Student: The target is the cyanophage baseplate Pam3 plug gp18 domain-containing protein: MIEVPLTAIPNQEVSVELAEQDCTIQVRQLGSHTFLSLWLDADLIAENAICMPGVAILQGYIPKFKGNFVLVDSSDPEKQQRSDYRELGSRFLLLYLTEAEVNEQSQFV

The starting design is an 86-residue minibinder: GKYRFLSIKLKVSPEDRDEVFSKIREILIRIFGADEDRIYPMYFITEDGERYMAVQFFDVDEEDLDFELDFDDLDLDYEIEFFENQ

The two are predicted to dock like this:
């Protein structure tokens, strides 16, 4: 898995290559929730996927994209269900899971 | 930790997605007394170019899973899936 580096700001776009996929990732906070949108090359693949800490972000069938994302709360012992943009990249880390890692995690559940 | 949610997936044109989401949201609020902060849409495009919306409803009690949702007023084909993160 790979950390996607985020800045502690309410709206950002990050261009990154993930498993030979040229991704643009928008991360934005609207109200009390953080949302992710994903482009592969210039094609919008998923829009407005909610980032609940500890939950795989791309819920559902996204056949063009290999892998998934998860936002991890690195310091919450009493499960906080919402992230805060002021702690993106520190407390709340965006991780990319490869297709193999997604498959391995489902085997261990 | 653990999350429980329903995902209500359906084909929706870009022109209709806001109206359809509002109707589904209102039904979930009415039936479950849900907090608006527990209901969120996700949009995605399949390999065939079909446009989908997944309405995610969080913090659903397991006892409520036997409840049949009535979306017949929407006149839309939908699929409901339950997810539990360990």
């Amino acid at each position: 898995m790979i950390e996607v580096p985020l800045t502690a700001i309410p709206n950002q776009e990050v261009s990154v290559e993930l498993a030979e996929q040229d991704c643009t990732i928008q991360v934005r906070q609207l109200g009390s929730h953080t949302f992710l949108s994903l482009w592969l090359d210039a094609d919008l693949i998923a829009e407005n996927a909610i980032c609940m800490p500890g939950v795989a972000i791309l819920q559902g069938y996204i056949p063009k994209f290999k892998g998934n994302f998860v936002l991890v709360d690195s310091s919450d012992p009493e499960k906080q269900q919402r992230s805060d943009y002021r702690e993106l990249g520190s407390r709340f880390l965006l991780l990319y899971l490869t297709e193999a890692e997604v498959n391995e995690q489902s085997q261990f559940v | 930790g653990k999350y429980r949610f329903l995902s209500i997936k359906l084909k929706v044109s870009p022109e209709d997605r806001d109206e359809v989401f509002s109707k589904i949201r209102e039904i979930l609020i009415r039936i479950f007394g849900a907090d608006e902060d527990r209901i969120y849409p996700m949009y995605f495009i399949t390999e065939d170019g079909e446009r989908y919306m997944a309405v995610q409803f969080f913090d659903v009690d397991e006892e409520d899973l036997d409840f049949e949702l009535d979306f017949d007023d929407l006149d839309l084909d939908y699929e409901i899936e339950f997810f539990e993160n360990q």

How does it sit on the target?

Tutor: It has no reliable placement. The structures we discuss, and the binding verdicts drawn from them, are computed rather than measured. Each candidate is compared with the parent sequence, meaning the best design so far. Residues are the binder's unless marked as the target's.

Student: Does F5→Y make the binder bind better?

Tutor: Yes, predicted binding rises sharply. The binder now has a defined position, with Y5, in strand 1, resting against target V55. Tyrosine keeps the ring and adds a hydroxyl, though this contact alone doesn't explain so large a gain. Y5 enters the parent sequence.

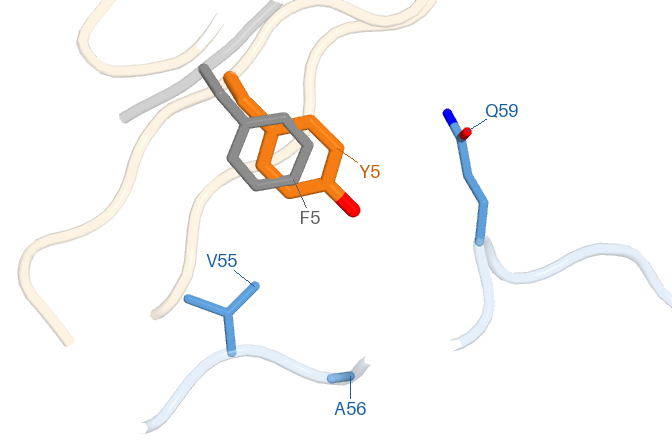
F5→Y beside target V55, A56 and Q59, with the old side chain gray, the new one orange and target residues blue. These views use one predicted model apiece and draw its polar contacts as dashes; only those that persist from model to model count as bonds in the text.

Student: What verdict would you give E47→D with F58→N?

Tutor: Unfavourable; modelled binding goes down. In strand 2, E47 grazes target K64, whereas D47 meets target P63. In strand 3, F58 covers target I50 and M52, but N58 reaches only the methionine. A polar amide may suit that greasy patch poorly, but either mutation could be responsible.

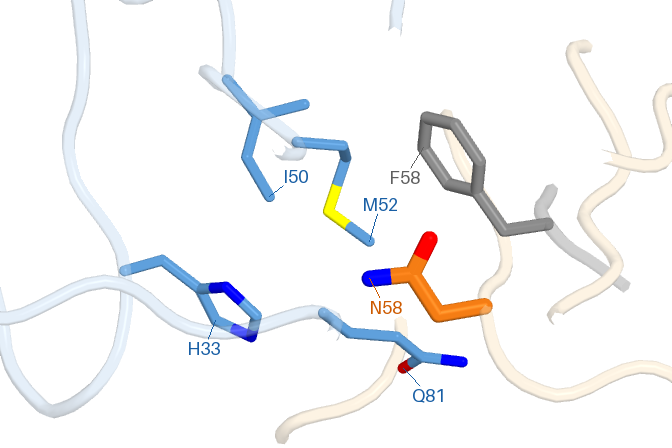
F58→N near target H33, I50 and M52.

Student: Is Y3→R a gain-of-binding mutation?

Tutor: No, it is predicted to be about neutral, so Y3 stays. This loop residue gives up packing with target M52 and Q80, keeps target V55 and gains a hydrogen bond to the backbone of target P53. The changes may cancel.

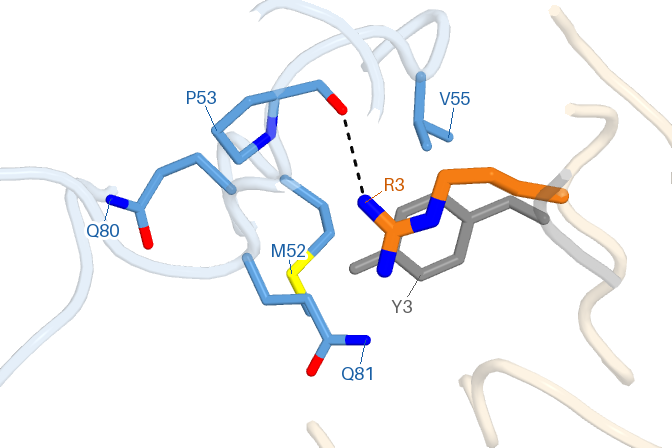
Y3→R near target M52, P53, V55 and Q80.

Student: Tell me whether R17→N with F58→I affects binding.

Tutor: It seems to: computed binding weakens. R17, in helix 1, forms a salt bridge with target E47 that the short, uncharged asparagine loses. I58 still touches target I50 and M52, so the bridge is the likelier cause, though the pair leaves that open.

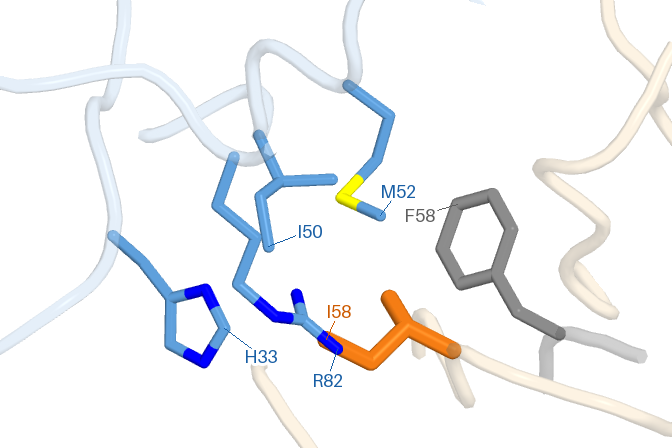
F58→I near target H33, I50 and M52.

Student: How does the F58→V candidate compare with the parent sequence?

Tutor: It is expected to bind much the same, and isn't kept. The smaller valine loses target I50 but holds target M52, which Y5 now also touches. An aromatic ring appears unnecessary here.

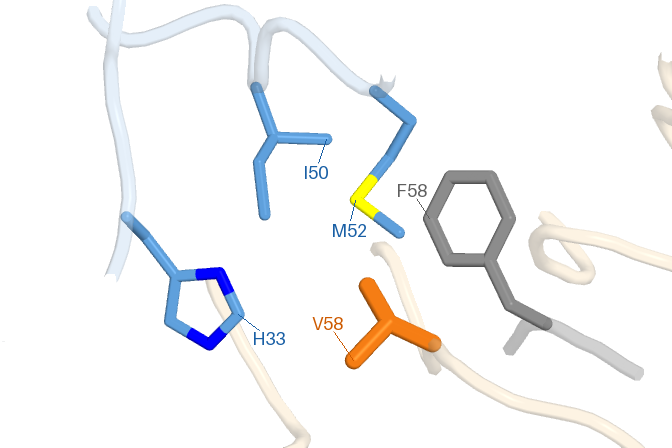
F58→V near target H33, I50 and M52.

Student: Is complex formation favoured or disfavoured by F44→Q with E47→I?

Tutor: Strongly disfavoured in the prediction. In the parent sequence, these strand 2 residues only brush the surface, F44 at target I45, A46 and Y61, and E47 at target K64. With both mutated, the binder has no dependable placement, which such light contacts don't explain.

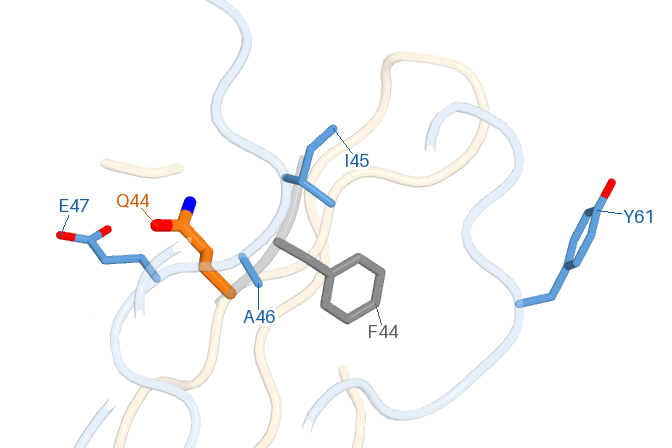
F44→Q near target I45, A46 and Y61.

Student: Does M42→Q improve binding?

Tutor: Yes, predicted binding goes up. In strand 2, M42 lies against target A49, L58 and Q59. Glutamine loses the leucine contact but adds hydrogen bonds to the backbone of target I57 and Q59. With similar reach, its amide probably satisfies backbone groups that methionine cannot. Q42 joins the parent sequence.

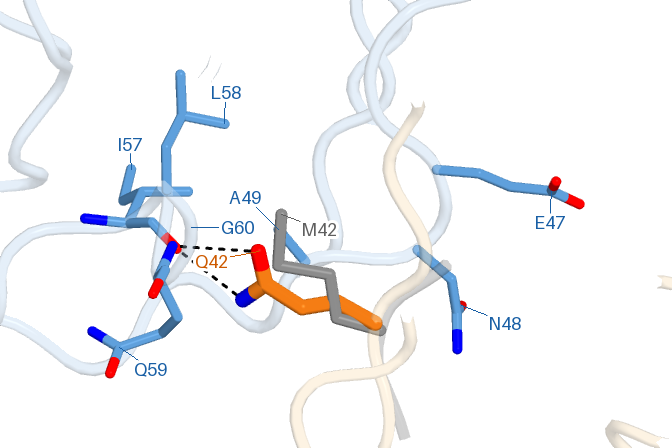
M42→Q near target A49, I57, L58 and Q59.

Student: What is your verdict on E84→L?

Tutor: Neutral; modelled binding is essentially flat. E84, in strand 4, only skims target V109, and leucine finds no lasting contact, so its hydrophobic surface seems to go unused.

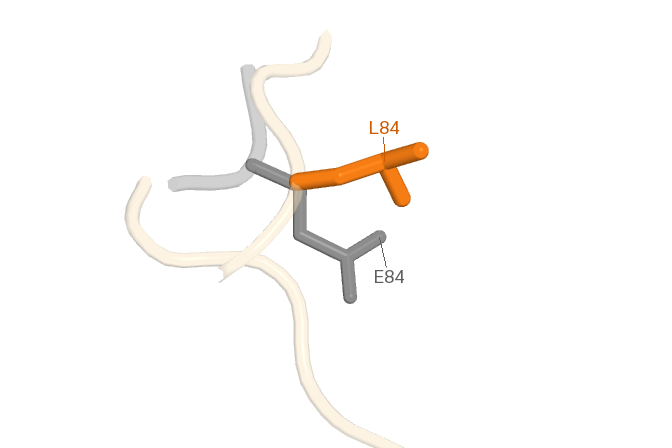
E84→L, with no target residue close enough to draw.

Student: Should Y40→W count as a gain of binding?

Tutor: No, predicted binding hardly moves. Either ring at this strand 2 position sits against target H33, F35 and I50. Tryptophan loses tyrosine's hydrogen bond to target H33, and its larger face may compensate.

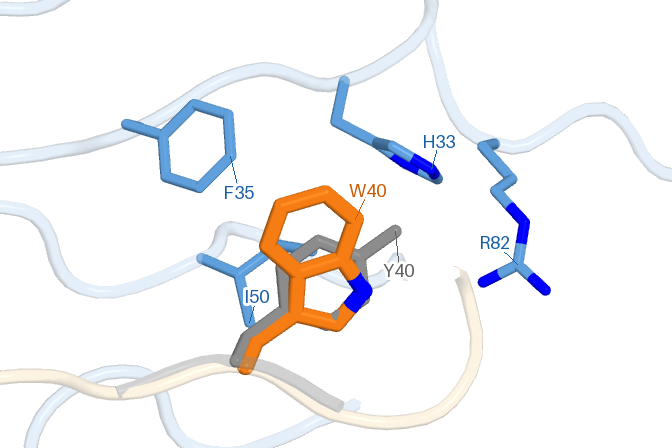
Y40→W near target H33, F35 and I50.

Student: Does G1→R affect binding?

Tutor: It doesn't appear to in the prediction. G1 makes a backbone-to-backbone hydrogen bond with target E78, while R1 has no stable contact. That bond at the chain's tip may be worth little, or new contacts elsewhere may offset it.

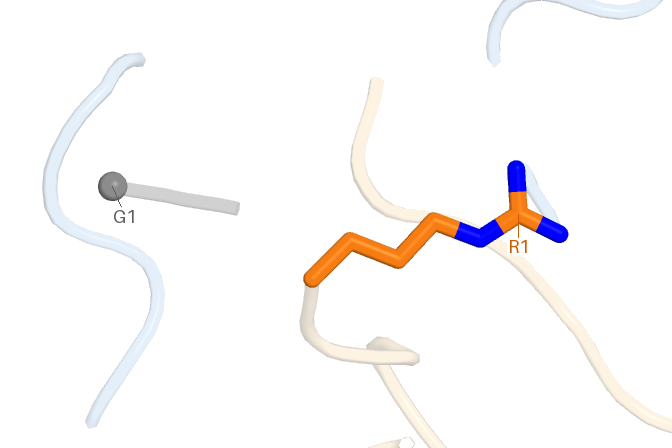
G1→R, with the old binder laid onto the new pose and no target residue close enough to draw.

Student: Describe how the candidate with Y3→F and R17→Q binds.

Tutor: Far more weakly than the parent sequence, by prediction. F3 keeps target V55 and Q80 and adds target M52, while Q17 loses the salt bridge to target E47. R51 now pairs with that glutamate, and Y5 loses its hold on target V109. Removing R17 again accompanies a loss, but this pair alone can't assign blame.

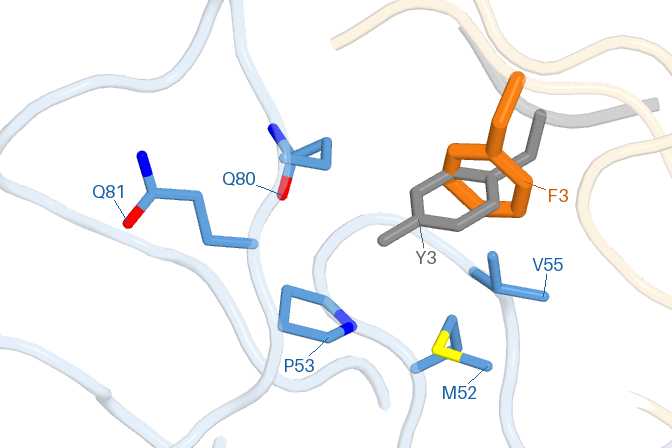
Y3→F near target M52, V55 and Q80.

Student: Does Q56→I favour or disfavour the complex?

Tutor: It heavily disfavours the modelled complex. Both side chains, in strand 3, touch target Q59, so the contacts offer no clear explanation. Perhaps a branched, nonpolar residue fits badly beside that polar amide.

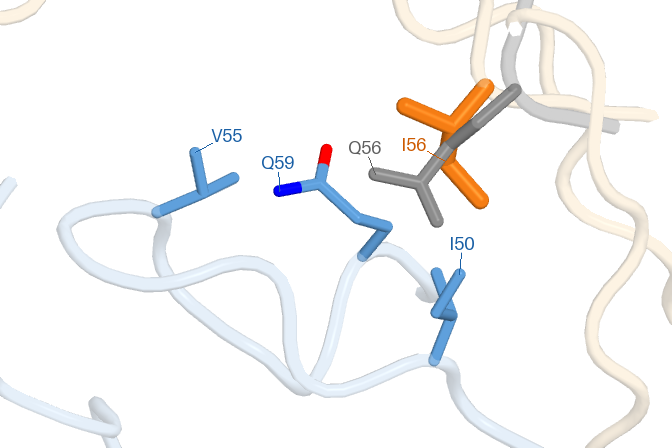
Q56→I near target I50, V55 and Q59.

Student: Does Y3→F alone make it bind better?

Tutor: No, expected binding stays about the same. F3 keeps target V55 and trades target Q80 for target G54 and V109, so the hydroxyl looks dispensable. This points to R17→Q as the damaging half of the earlier pair, probably through the lost salt bridge.

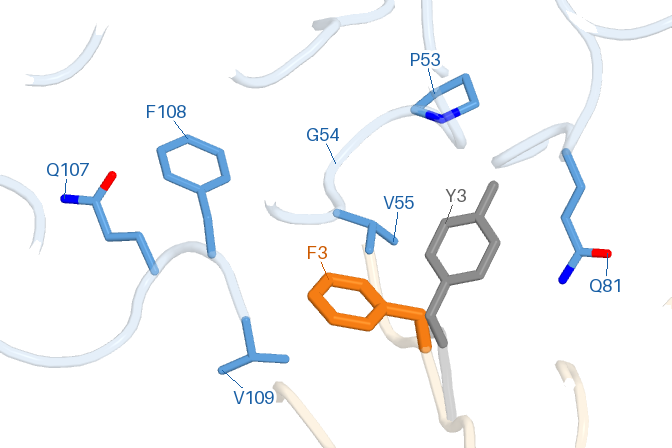
Y3→F near target G54, V55 and V109.

Student: How would you judge F83→Y?

Tutor: Neutral; computed binding is roughly level. Both rings, in strand 4, lean on target V109, and the added hydroxyl gains no target partner.

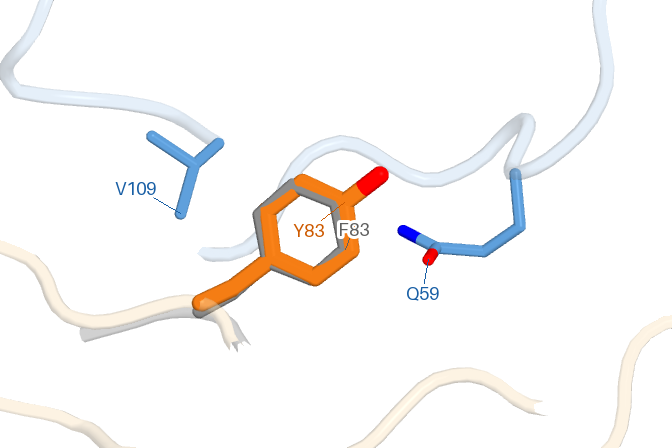
F83→Y near target Q59 and V109.

Student: Would you call Y43→W a gain-of-binding mutation?

Tutor: No, it loses predicted binding. This strand 2 residue keeps its backbone hydrogen bond with target E47 and even adds packing against target N48. The contacts don't account for the loss, although the bulkier ring may strain the strand pairing.

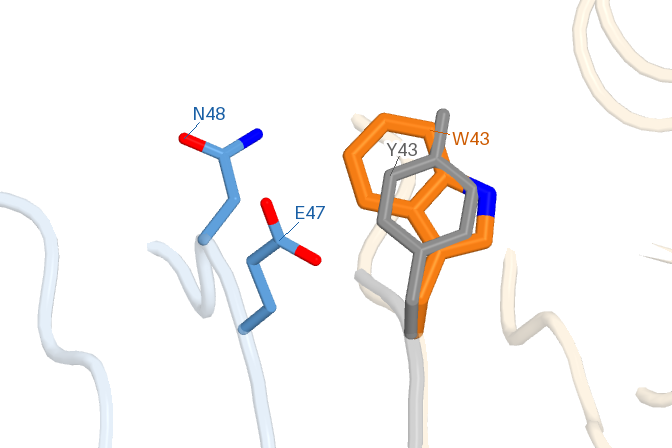
Y43→W near target E47 and N48.

Student: Tell me whether F44→G changes binding.

Tutor: Not appreciably, as modelled, so F44 stays. Its ring contacts target A46, G60 and I62, whereas glycine only grazes target I45 and A46. New contacts, including K9 with target Y61 and Y52 with target G60, may compensate. Losing the ring is therefore unlikely to be the whole story behind F44→Q with E47→I, though that candidate has a different parent sequence.

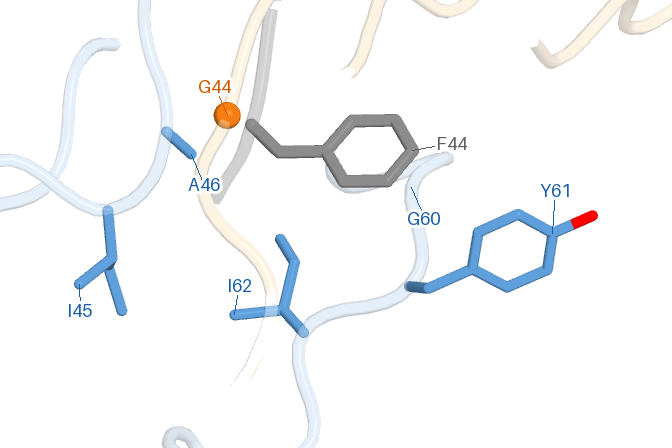
F44→G near target A46, G60 and I62.

Student: How does Y3→L bind relative to the parent sequence?

Tutor: More tightly, the prediction says. Where Y3 touches target V55 and Q80, L3 touches target G54, Q80 and V109, while F83 lets go of target V109. Phenylalanine reaches similar residues without a gain, so leucine's smaller, branched shape may be what helps. L3 is carried forward.

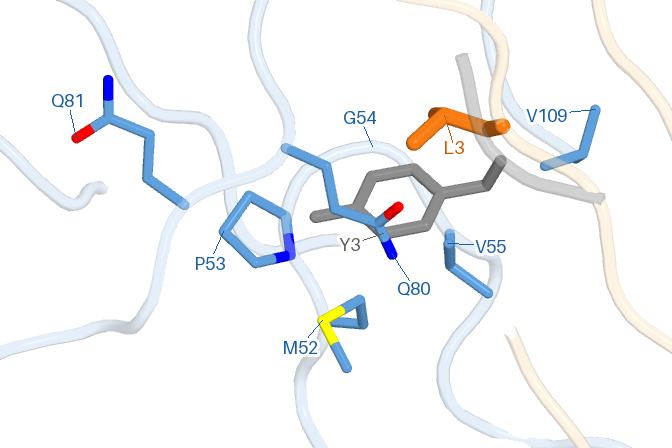
Y3→L near target G54, V55, Q80 and V109.

Student: Is complex formation favoured or disfavoured by T46→G with E84→S?

Tutor: Favoured in the prediction, and both are kept. In strand 2, T46 rests on target P63, while G46 only brushes target Y61 and P63. Position 84 scarcely reaches target V109 either way. Binder I45 now packs against target I45, binder E47 against target Y61, and L3 against target V55. Glycine may let the strand settle closer, but neither mutation can be credited alone.

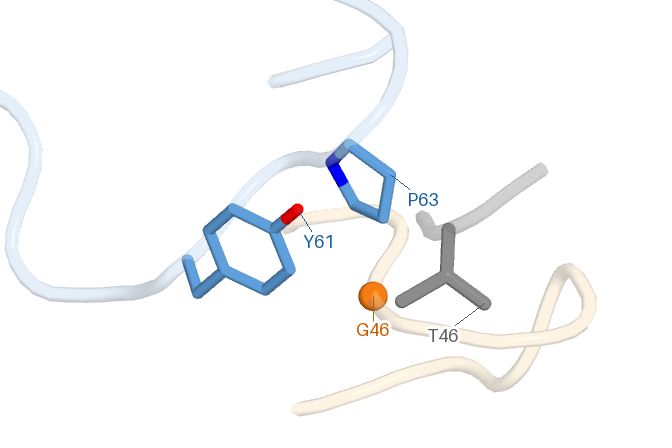
T46→G near target Y61 and P63.

Student: Which design is best overall?

Tutor: The one combining Y3→L, F5→Y, M42→Q, T46→G and E84→S. Its interface is confidently modelled, and its predicted binding is far better than the starting design's. Its sequence is: GKLRYLSIKLKVSPEDRDEVFSKIREILIRIFGADEDRIYPQYFIGEDGERYMAVQFFDVDEEDLDFELDFDDLDLDYEIEFFSNQ

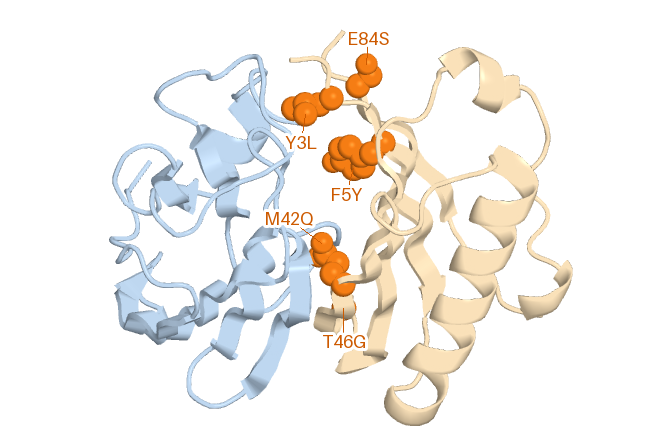
The whole final complex, with the target pale blue, the binder pale orange and side chains that differ from the start as orange spheres.

Student: What does this target want from a binder?

Tutor: The predictions favour a strand that pairs with the target's own, using backbone hydrogen bonds from P41, Y43 and I45 to target N48, E47 and I45. Along it, they favour glutamine at 42 to bond with the target's loop backbone, and glycine at 46, tested only together with serine at 84. Tyrosine or tryptophan at 40 covers target H33, F35 and I50, and phenylalanine or valine at 58 meets target M52.

Elsewhere, they favour leucine at 3 and tyrosine at 5 against target V55 and V109, and arginine at 17 opposite target E47. Target Q59 seems to prefer polar neighbours: Y5 and S7 hydrogen-bond to it, K9 bonds to its backbone, and Q56 lies alongside.

The predictions argue against removing the charge at 17, or placing isoleucine at 56 or tryptophan at 43. They also disfavour F44→Q with E47→I and E47→D with F58→N, though only as pairs.